Nanobody swaps against a bacterial HTH hxlR-type domain-containing protein

Our target is a bacterial HTH hxlR-type domain-containing protein: MQQVPYVCGLAPAIDVISGKWKALLLWAIAEKPCRFGELKRAVPGITEKMLIQHLRELEADGIVHREVFHEIPPKVVYSATELGASLNKALEPLGAWGDAHITEISARRQRKASAISHGSESM

Our starting nanobody, numbered sequentially along its chain, is: QVQLVESGGGLVQAGDSLRLSCAASGRTFGIVLLGWFRQAPGKERERVASIAVITDATDYADSVKGRFTISRDNAKRTLYLQMNTLKPEDTAVYYCAAQSVRFREYWGQGTQVTVSS

This is the structural model for those sequences.
């Protein structure tokens, strides 16, 4: 109790949705419960291996809930937990920021890449 | 929520090239697929080309493979269709389209391409 480490919440929040797929998967699942095949169709280019891996990681982090309905045939459905829904809401303003600024950021990155490839200032 | 505006259509001769542009504005969060579609008079709308936003993987209709190239420029939020070796059967209204991860579809108003023989 006398030594409580200073914890920055930003790093673990970013870690939970890291990579190119997890934020999109959460956004889809937060709208309505989804089956595996629906998620695979919703995100073109994701492999089954990656989708399985990400769903397991999101479940382990408490963001997504996996429910097995014991009917014939068995039905498996993924849904957002309360924690996952709150994270999805927290991500909305970040997405809006991205929409407002990514063209400028991308343009700056293109100019930097062009300057590096010309090597102009090394003489 | 995303708005799409096509440009670059026109009248050209068979064998010519033309580049279509599609400017995107508004909310693009969750857009995962971009594409070009076309509709000739009396025909159903067909997919011409698509690009997956995350992977840049492309797909083309057989009728345009090798002649058309889809690409995009994130700095300009613009989707392109480079159309080479145009044929009269390529005459159509061309539409830019986007699909979200929630399967919502967004469409431009279309741009006319006319290829005379």
């Amino acid at each position: 109790m006398q030594q409580v480490p200073y914890v920055c919440g930003l790093a673990p929040a970013i870690d939970v949705i890291s990579g190119k797929w997890k934020a999109l998967l959460l956004w889809a699942i937060a709208e309505k419960p989804c089956r595996f095949g629906e998620l695979k169709r919703a995100v073109p280019g994701i492999t089954e291996k990656m989708l399985i891996q990400h769903l397991r990681e999101l479940e382990a982090d408490g963001i997504v809930h996996r429910e097995v309905f014991h009917e014939i045939p068995p039905k498996v459905v993924y849904s957002a937990t309360e924690l996952g829904a709150s994270l999805n809401k927290a991500l909305e303003p970040l997405g809006a920021w991205g929409d407002a600024h990514i063209t400028e950021i991308s343009a700056r990155r293109q100019r930097k890449a062009s300057a590096i490839s010309h090597g102009s200032e090394s003489m | 929520q995303v708005q799409l505006v096509e440009s670059g259509g026109g009248l050209v001769q068979a064998g010519d090239s033309l580049r279509l542009s599609c400017a995107a504005s508004g909310r693009t969060f969750g857009i995962v697929l971009l594409g070009w579609f076309r509709q000739a008079p009396g025909k159903e709308r067909e997919r011409v080309a698509s690009i997956a936003v995350i992977t840049d993987a492309t797909d083309y209709a057989d009728s345009v493979k090798g002649r058309f190239t889809i690409s995009r420029d994130n700095a300009k939020r613009t989707l392109y269709l480079q159309m080479n070796t145009l044929k009269p059967e390529d005459t159509a209204v061309y539409y830019c389209a986007a699909q979200s991860v929630r399967f919502r579809e967004y469409w431009g108003q279309g741009t006319q391409v006319t290829v005379s023989s």

The structures and binding changes we discuss are all computed by a prediction model, and none is measured.

We begin with Q99→R in the nanobody's CDR3, and computed binding goes up. The glutamine has no lasting contact with the target, whereas the arginine hydrogen bonds to the backbone of target R41. Its longer reach probably makes that bond possible. This candidate becomes the current lead.

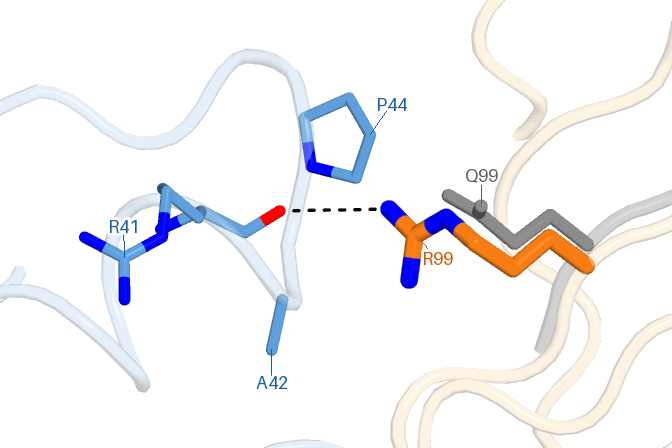
Q99→R is shown near target R41, A42 and P44, with the old side chain gray, the new one orange and target residues blue. Each close-up shows one of several predicted models, with close polar atoms joined by dashes; the discussion ignores those that don't recur across predictions.

Next, R102→K, also in CDR3, is predicted to bind worse. The arginine lies against target W27 and E31 and hydrogen bonds to the W27 backbone. Lysine retains only the packing against W27, so positive charge alone seems insufficient without arginine's broad, flat tip. We keep arginine.

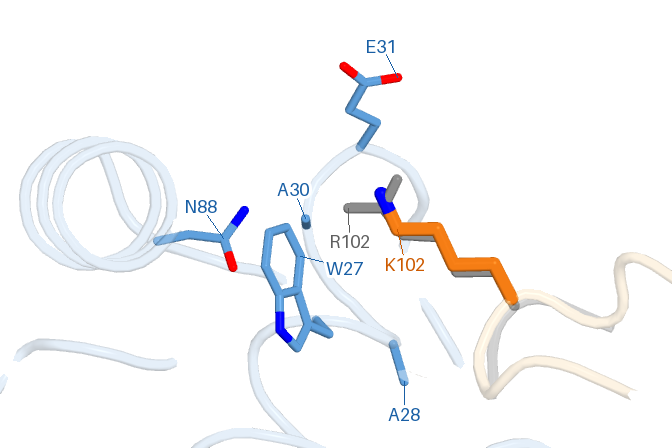
R102→K is shown with target W27, A28, A30 and E31.

In CDR2, I54→M leaves computed binding about the same. Both side chains rest against target K20, W21 and L24. Methionine adds a backbone hydrogen bond to K20, and binder A52 settles against target P44, but the current lead stays.

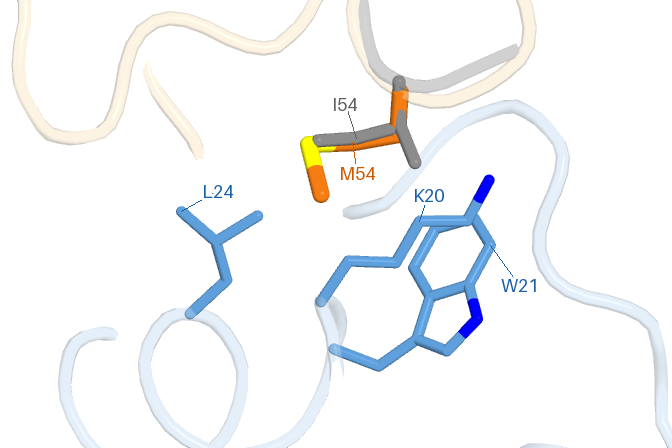
I54→M sits beside target K20, W21 and L24.

In CDR1, the predicted effect of F29→Y is neutral. Either ring leans on target W27, and the extra hydroxyl finds no steady partner. We keep phenylalanine.

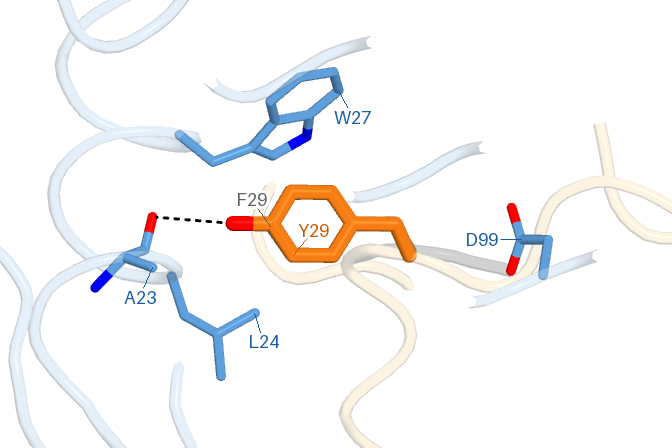
F29→Y appears with target A23, L24, W27 and D99.

Back in CDR3, V101→A is predicted to bind better. Valine touches target W27, A28 and A42, and alanine gives up A28. Meanwhile, binder S100 comes into contact with W27, and binder L33 leaves target P44. A smaller side chain may let the loop sit more comfortably against the tryptophan. The current lead now carries Q99→R/V101→A.

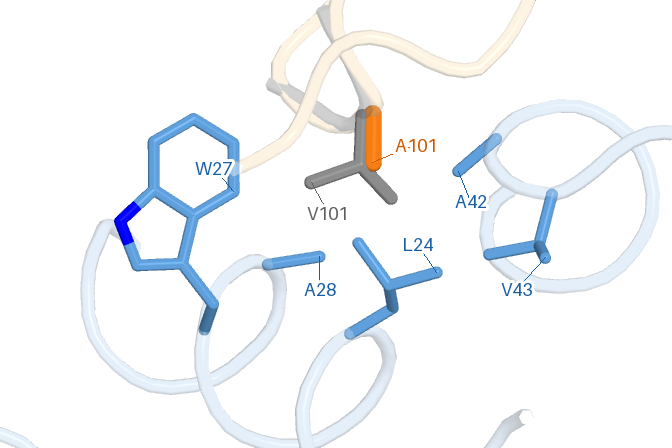
V101→A is shown among target L24, W27, A28 and A42.

With T55→D/A101→V/F103→Q, computed binding goes down sharply. In CDR2, threonine contacts target W21 and G45, while aspartate holds neither. In CDR3, phenylalanine covers target R41 and A42, while glutamine reaches only A42. Valine regains target A28, but binder S100 loses target W27, and binder I54 loses target L24. Reduced nonpolar packing is a plausible cause, though we cannot divide the blame among the swaps.

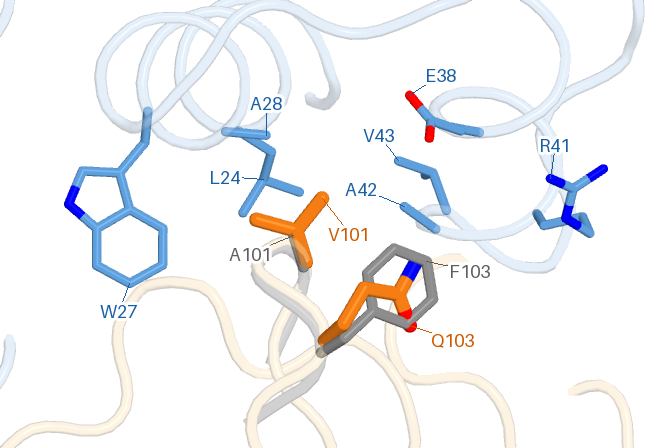
A101→V/F103→Q is shown near target W27, A28, R41 and A42.

The candidate I54→E/T55→W/F103→Y is predicted to bind far worse. Tryptophan adds a hydrogen bond to the target backbone at G45, and tyrosine does so at E38 and A42. However, glutamate loses target L24, tyrosine loses target R41, and binder T28 loses its backbone bond to target D99. New hydrogen bonds apparently need not make up for disturbed packing, and a charge may sit poorly beside target W21 and L24.

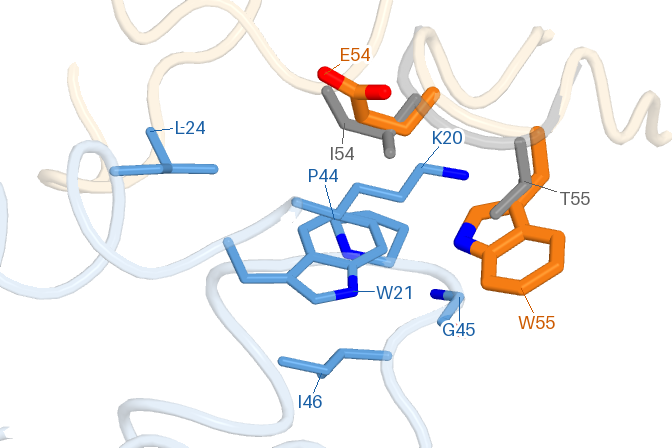
I54→E/T55→W appears with target K20, W21, L24 and G45.

We return to F29→Y, now with alanine at binder position 101, and computed binding holds level. In this setting phenylalanine touches target A23, L24 and W27. Tyrosine keeps W27 and exchanges the others for target G95 and a backbone hydrogen bond to target D99. The trade seems even, and we pass it over.

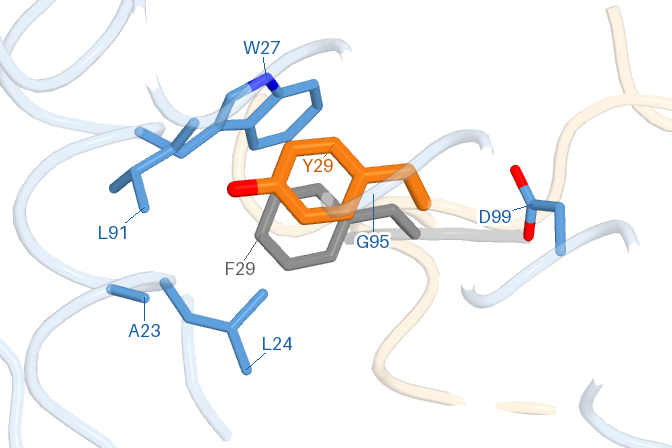
F29→Y is shown among target A23, L24, W27, G95 and D99.

In CDR3, S100→D makes little predicted difference. Aspartate lies against target W27 just as serine does, suggesting that a short polar side chain fits here even when charged. Serine stays.

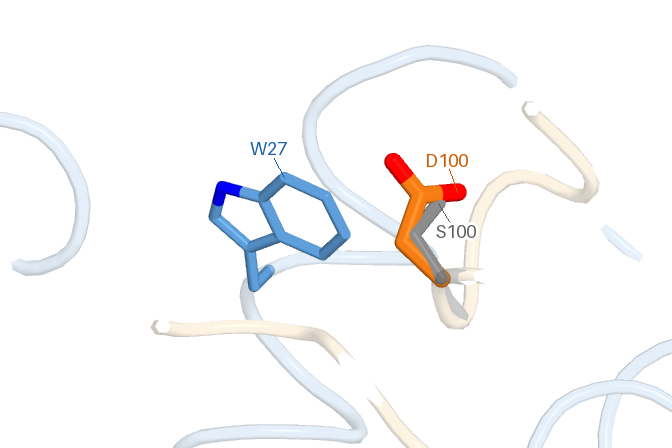
S100→D is shown beside target W27.

At the same position, S100→V has a strongly negative predicted effect. The model can no longer place the nanobody reliably, so we have no new contacts to read. Valine branches close to the backbone and might crowd target W27 or distort the loop, but that is conjecture.

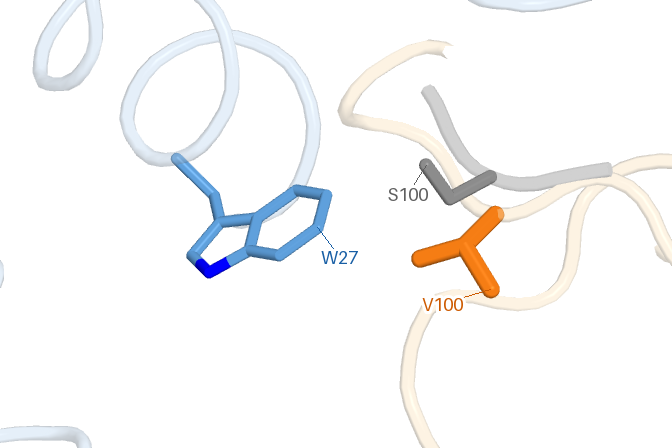
S100→V is laid onto the earlier design's pose beside target W27.

Now take A52→Y/R99→I/A101→V, for which computed binding falls steeply. The current lead has CDR2 residue A52 grazing target P44, R99 bonded to the backbone of target R41, and A101 against target W27 and A42. The candidate has no trustworthy bound arrangement. Losing arginine's bond and adding bulk at the other positions could both contribute.

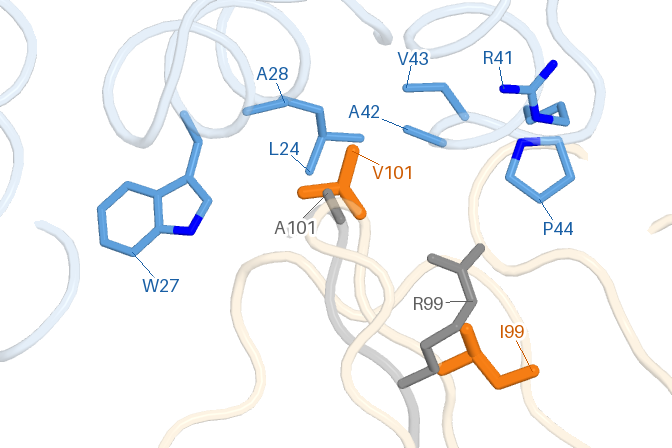
R99→I/A101→V appears with target W27, R41, A42 and P44.

With I54→L, predicted binding is essentially unchanged. Like methionine, leucine keeps target K20, W21 and L24 and adds a backbone hydrogen bond to K20. This patch seems to accept several hydrophobic shapes of similar size. The current lead retains isoleucine.

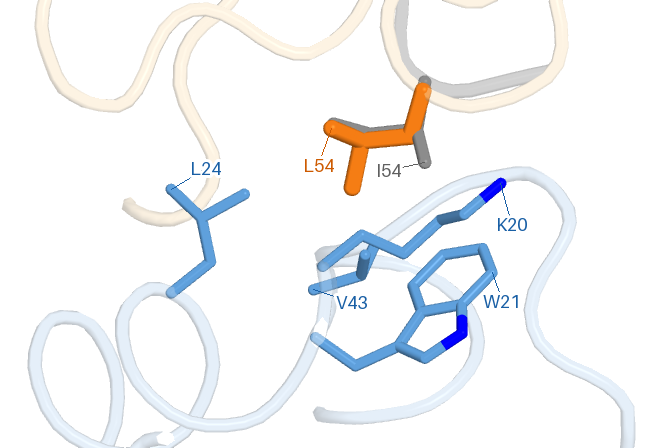
I54→L sits near target K20, W21, L24 and V43.

In CDR1, G30→S sends computed binding down. Glycine only brushes target L24 and W27. Serine presses against W27, and binder F29 gains contact with target G95 and a backbone bond to target D99. These gains do not explain the decline, although the loop may favor glycine's flexibility. We keep glycine.

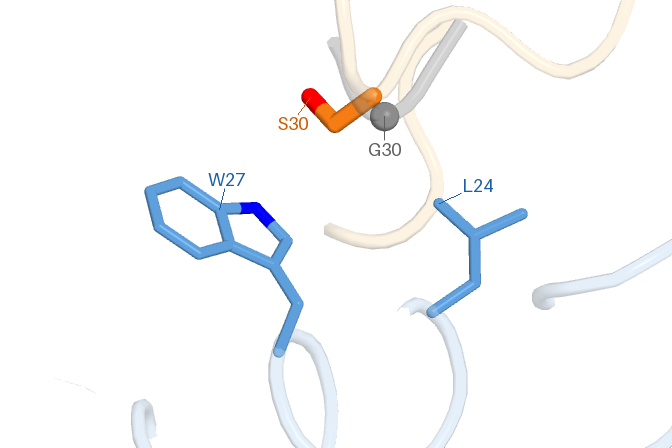
G30→S is shown with target L24 and W27.

The CDR3 combination S100→D/A101→V/F103→R is predicted to bind much worse. Here aspartate loses hold of target W27, while valine regains target A28. Arginine replaces the ring covering target R41 and A42, putting a positive charge near the positive R41. Repulsion is a reasonable suspect, but this candidate does not isolate it.

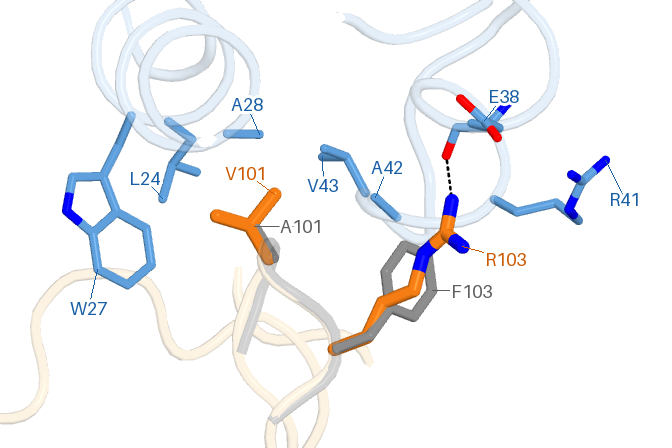
A101→V/F103→R appears near target W27, A28, R41 and A42.

For V32→A in CDR1, computed binding hardly moves. Valine fits against target L24 and P44, which alanine only skims. Binder I54 also loses L24, but binder L33 and A52 close in on P44, and binder R99 bonds to the backbone of target A42. These adjustments may compensate. Valine remains.

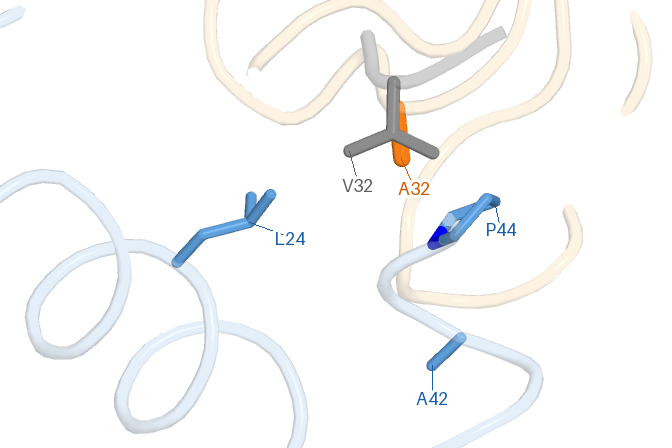
V32→A is shown with target L24, A42 and P44.

The predicted effect of F29→Y/G30→H/S100→H is large and negative. All three original residues lie at or near target W27, and after the swaps the model finds no dependable way to dock the nanobody. Since tyrosine alone is tolerated, crowding by one or both histidines is plausible, though unproven.

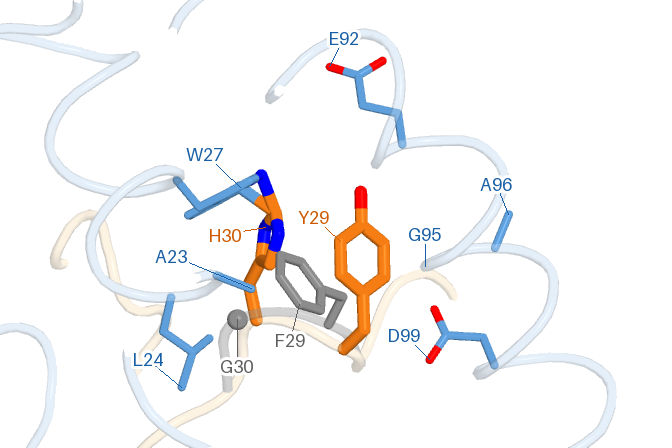
F29→Y/G30→H appears with target A23, L24, W27 and D99.

In CDR1, G26→A is predicted to bind about as well as the current lead. Both residues make only glancing contact with target D99. Binder T28 loses its backbone bond to D99, while binder A101 gains target L24. We leave this swap behind.

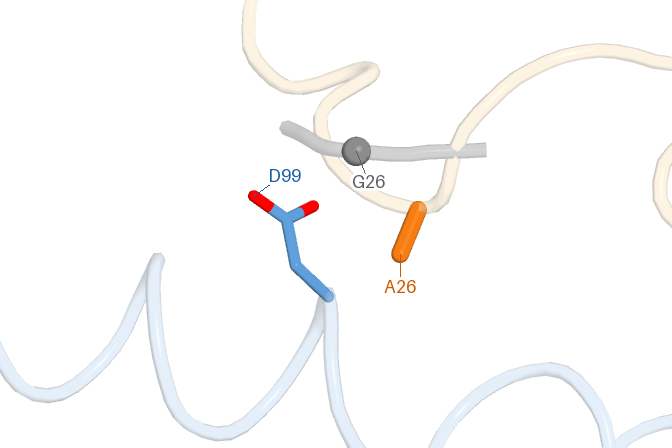
G26→A is shown near target D99.

With T28→I/A52→L/I54→M, computed binding goes up. In CDR1, isoleucine gives up threonine's hydrogen bonds to target D99, but the backbone of binder F29 bonds there instead. Leucine rests against target P44, which alanine scarcely reaches. Methionine keeps that position's packing and adds a backbone bond to target K20, and binder A101 gains target L24. Methionine alone is neutral in an earlier lead, so the benefit may come from the other swaps or from the combination. All three enter the current lead.

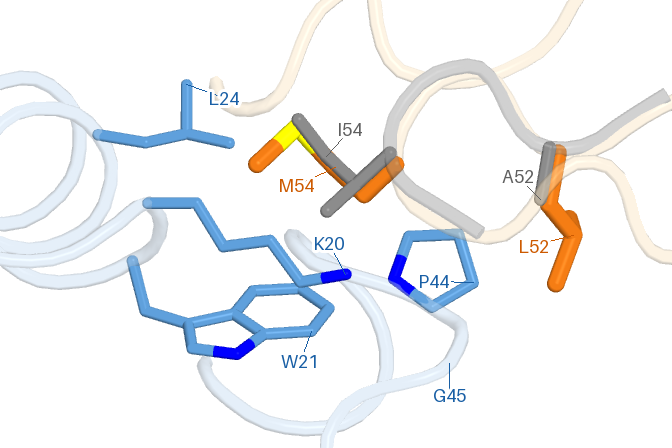
A52→L/I54→M is shown among target K20, W21, L24 and P44.

On that lead, G26→Y/R99→S/F103→L is predicted to bind far worse. Neither glycine nor tyrosine engages the target, and leucine still covers target R41 and A42. Serine loses arginine's bond to the R41 backbone. Binder R27 gains contact with target D99, but binder F29 loses target L24 and D99, and binder T55 loses target G45. The disruption seems spread across the loops, and we discard the candidate.

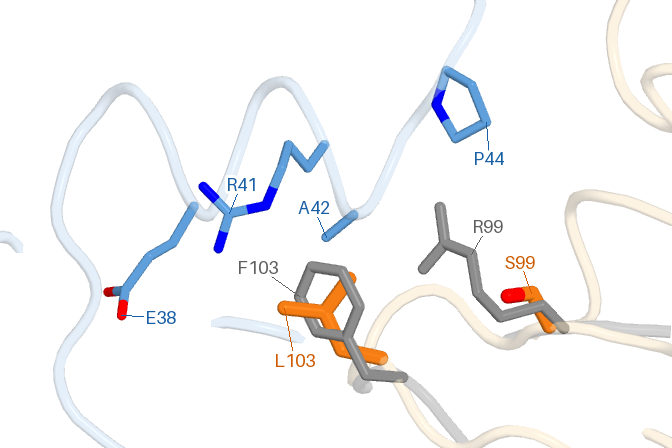
R99→S/F103→L appears with target E38, R41, A42 and P44.

Our best design overall therefore carries T28→I/A52→L/I54→M/Q99→R/V101→A. It is predicted to bind far better than the start, with a confidently modelled interface. Its sequence is: QVQLVESGGGLVQAGDSLRLSCAASGRIFGIVLLGWFRQAPGKERERVASILVMTDATDYADSVKGRFTISRDNAKRTLYLQMNTLKPEDTAVYYCAARSARFREYWGQGTQVTVSS

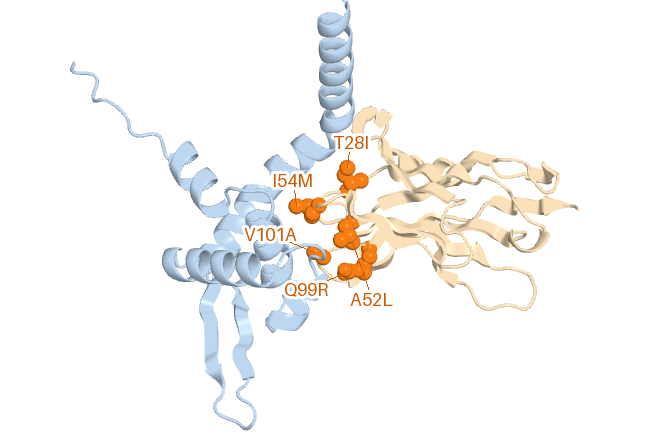
The whole final complex shows the target pale blue, the binder pale orange and side chains that differ from the start as orange spheres.

So what does this target want from a binder? The predictions favor a close fit around target L24 and W27, supplied by an aromatic ring at binder position 29 and small neighbors: glycine at 30, a short polar residue at 100 and alanine at 101. They favor arginine at binder positions 99 and 102, where it reaches the target backbone at R41 and W27. In CDR2, they favor a medium hydrophobic side chain at 54 against target K20, W21 and L24. Leucine at 52, against target P44, has support only as part of a combination.

The best model also keeps binder T55 against target W21 and G45, and binder F103 over target R41 and A42. Salt bridges join binder R27 to target D99 and binder R104 to target E31, and framework residues D73, A75 and R77 meet the target's helical stretch from D99 to Q110, though no swap tests these bridges or framework contacts.

The predictions argue against serine at binder position 30, valine at 100 and lysine at 102. Less certainly, because the swaps come in groups, they discourage acidic residues at 54 and 55, histidines beside target W27, and replacing binder F103, including with a positive charge next to target R41. Throughout, they appear to favor side chains that fit the available space over simply adding contacts.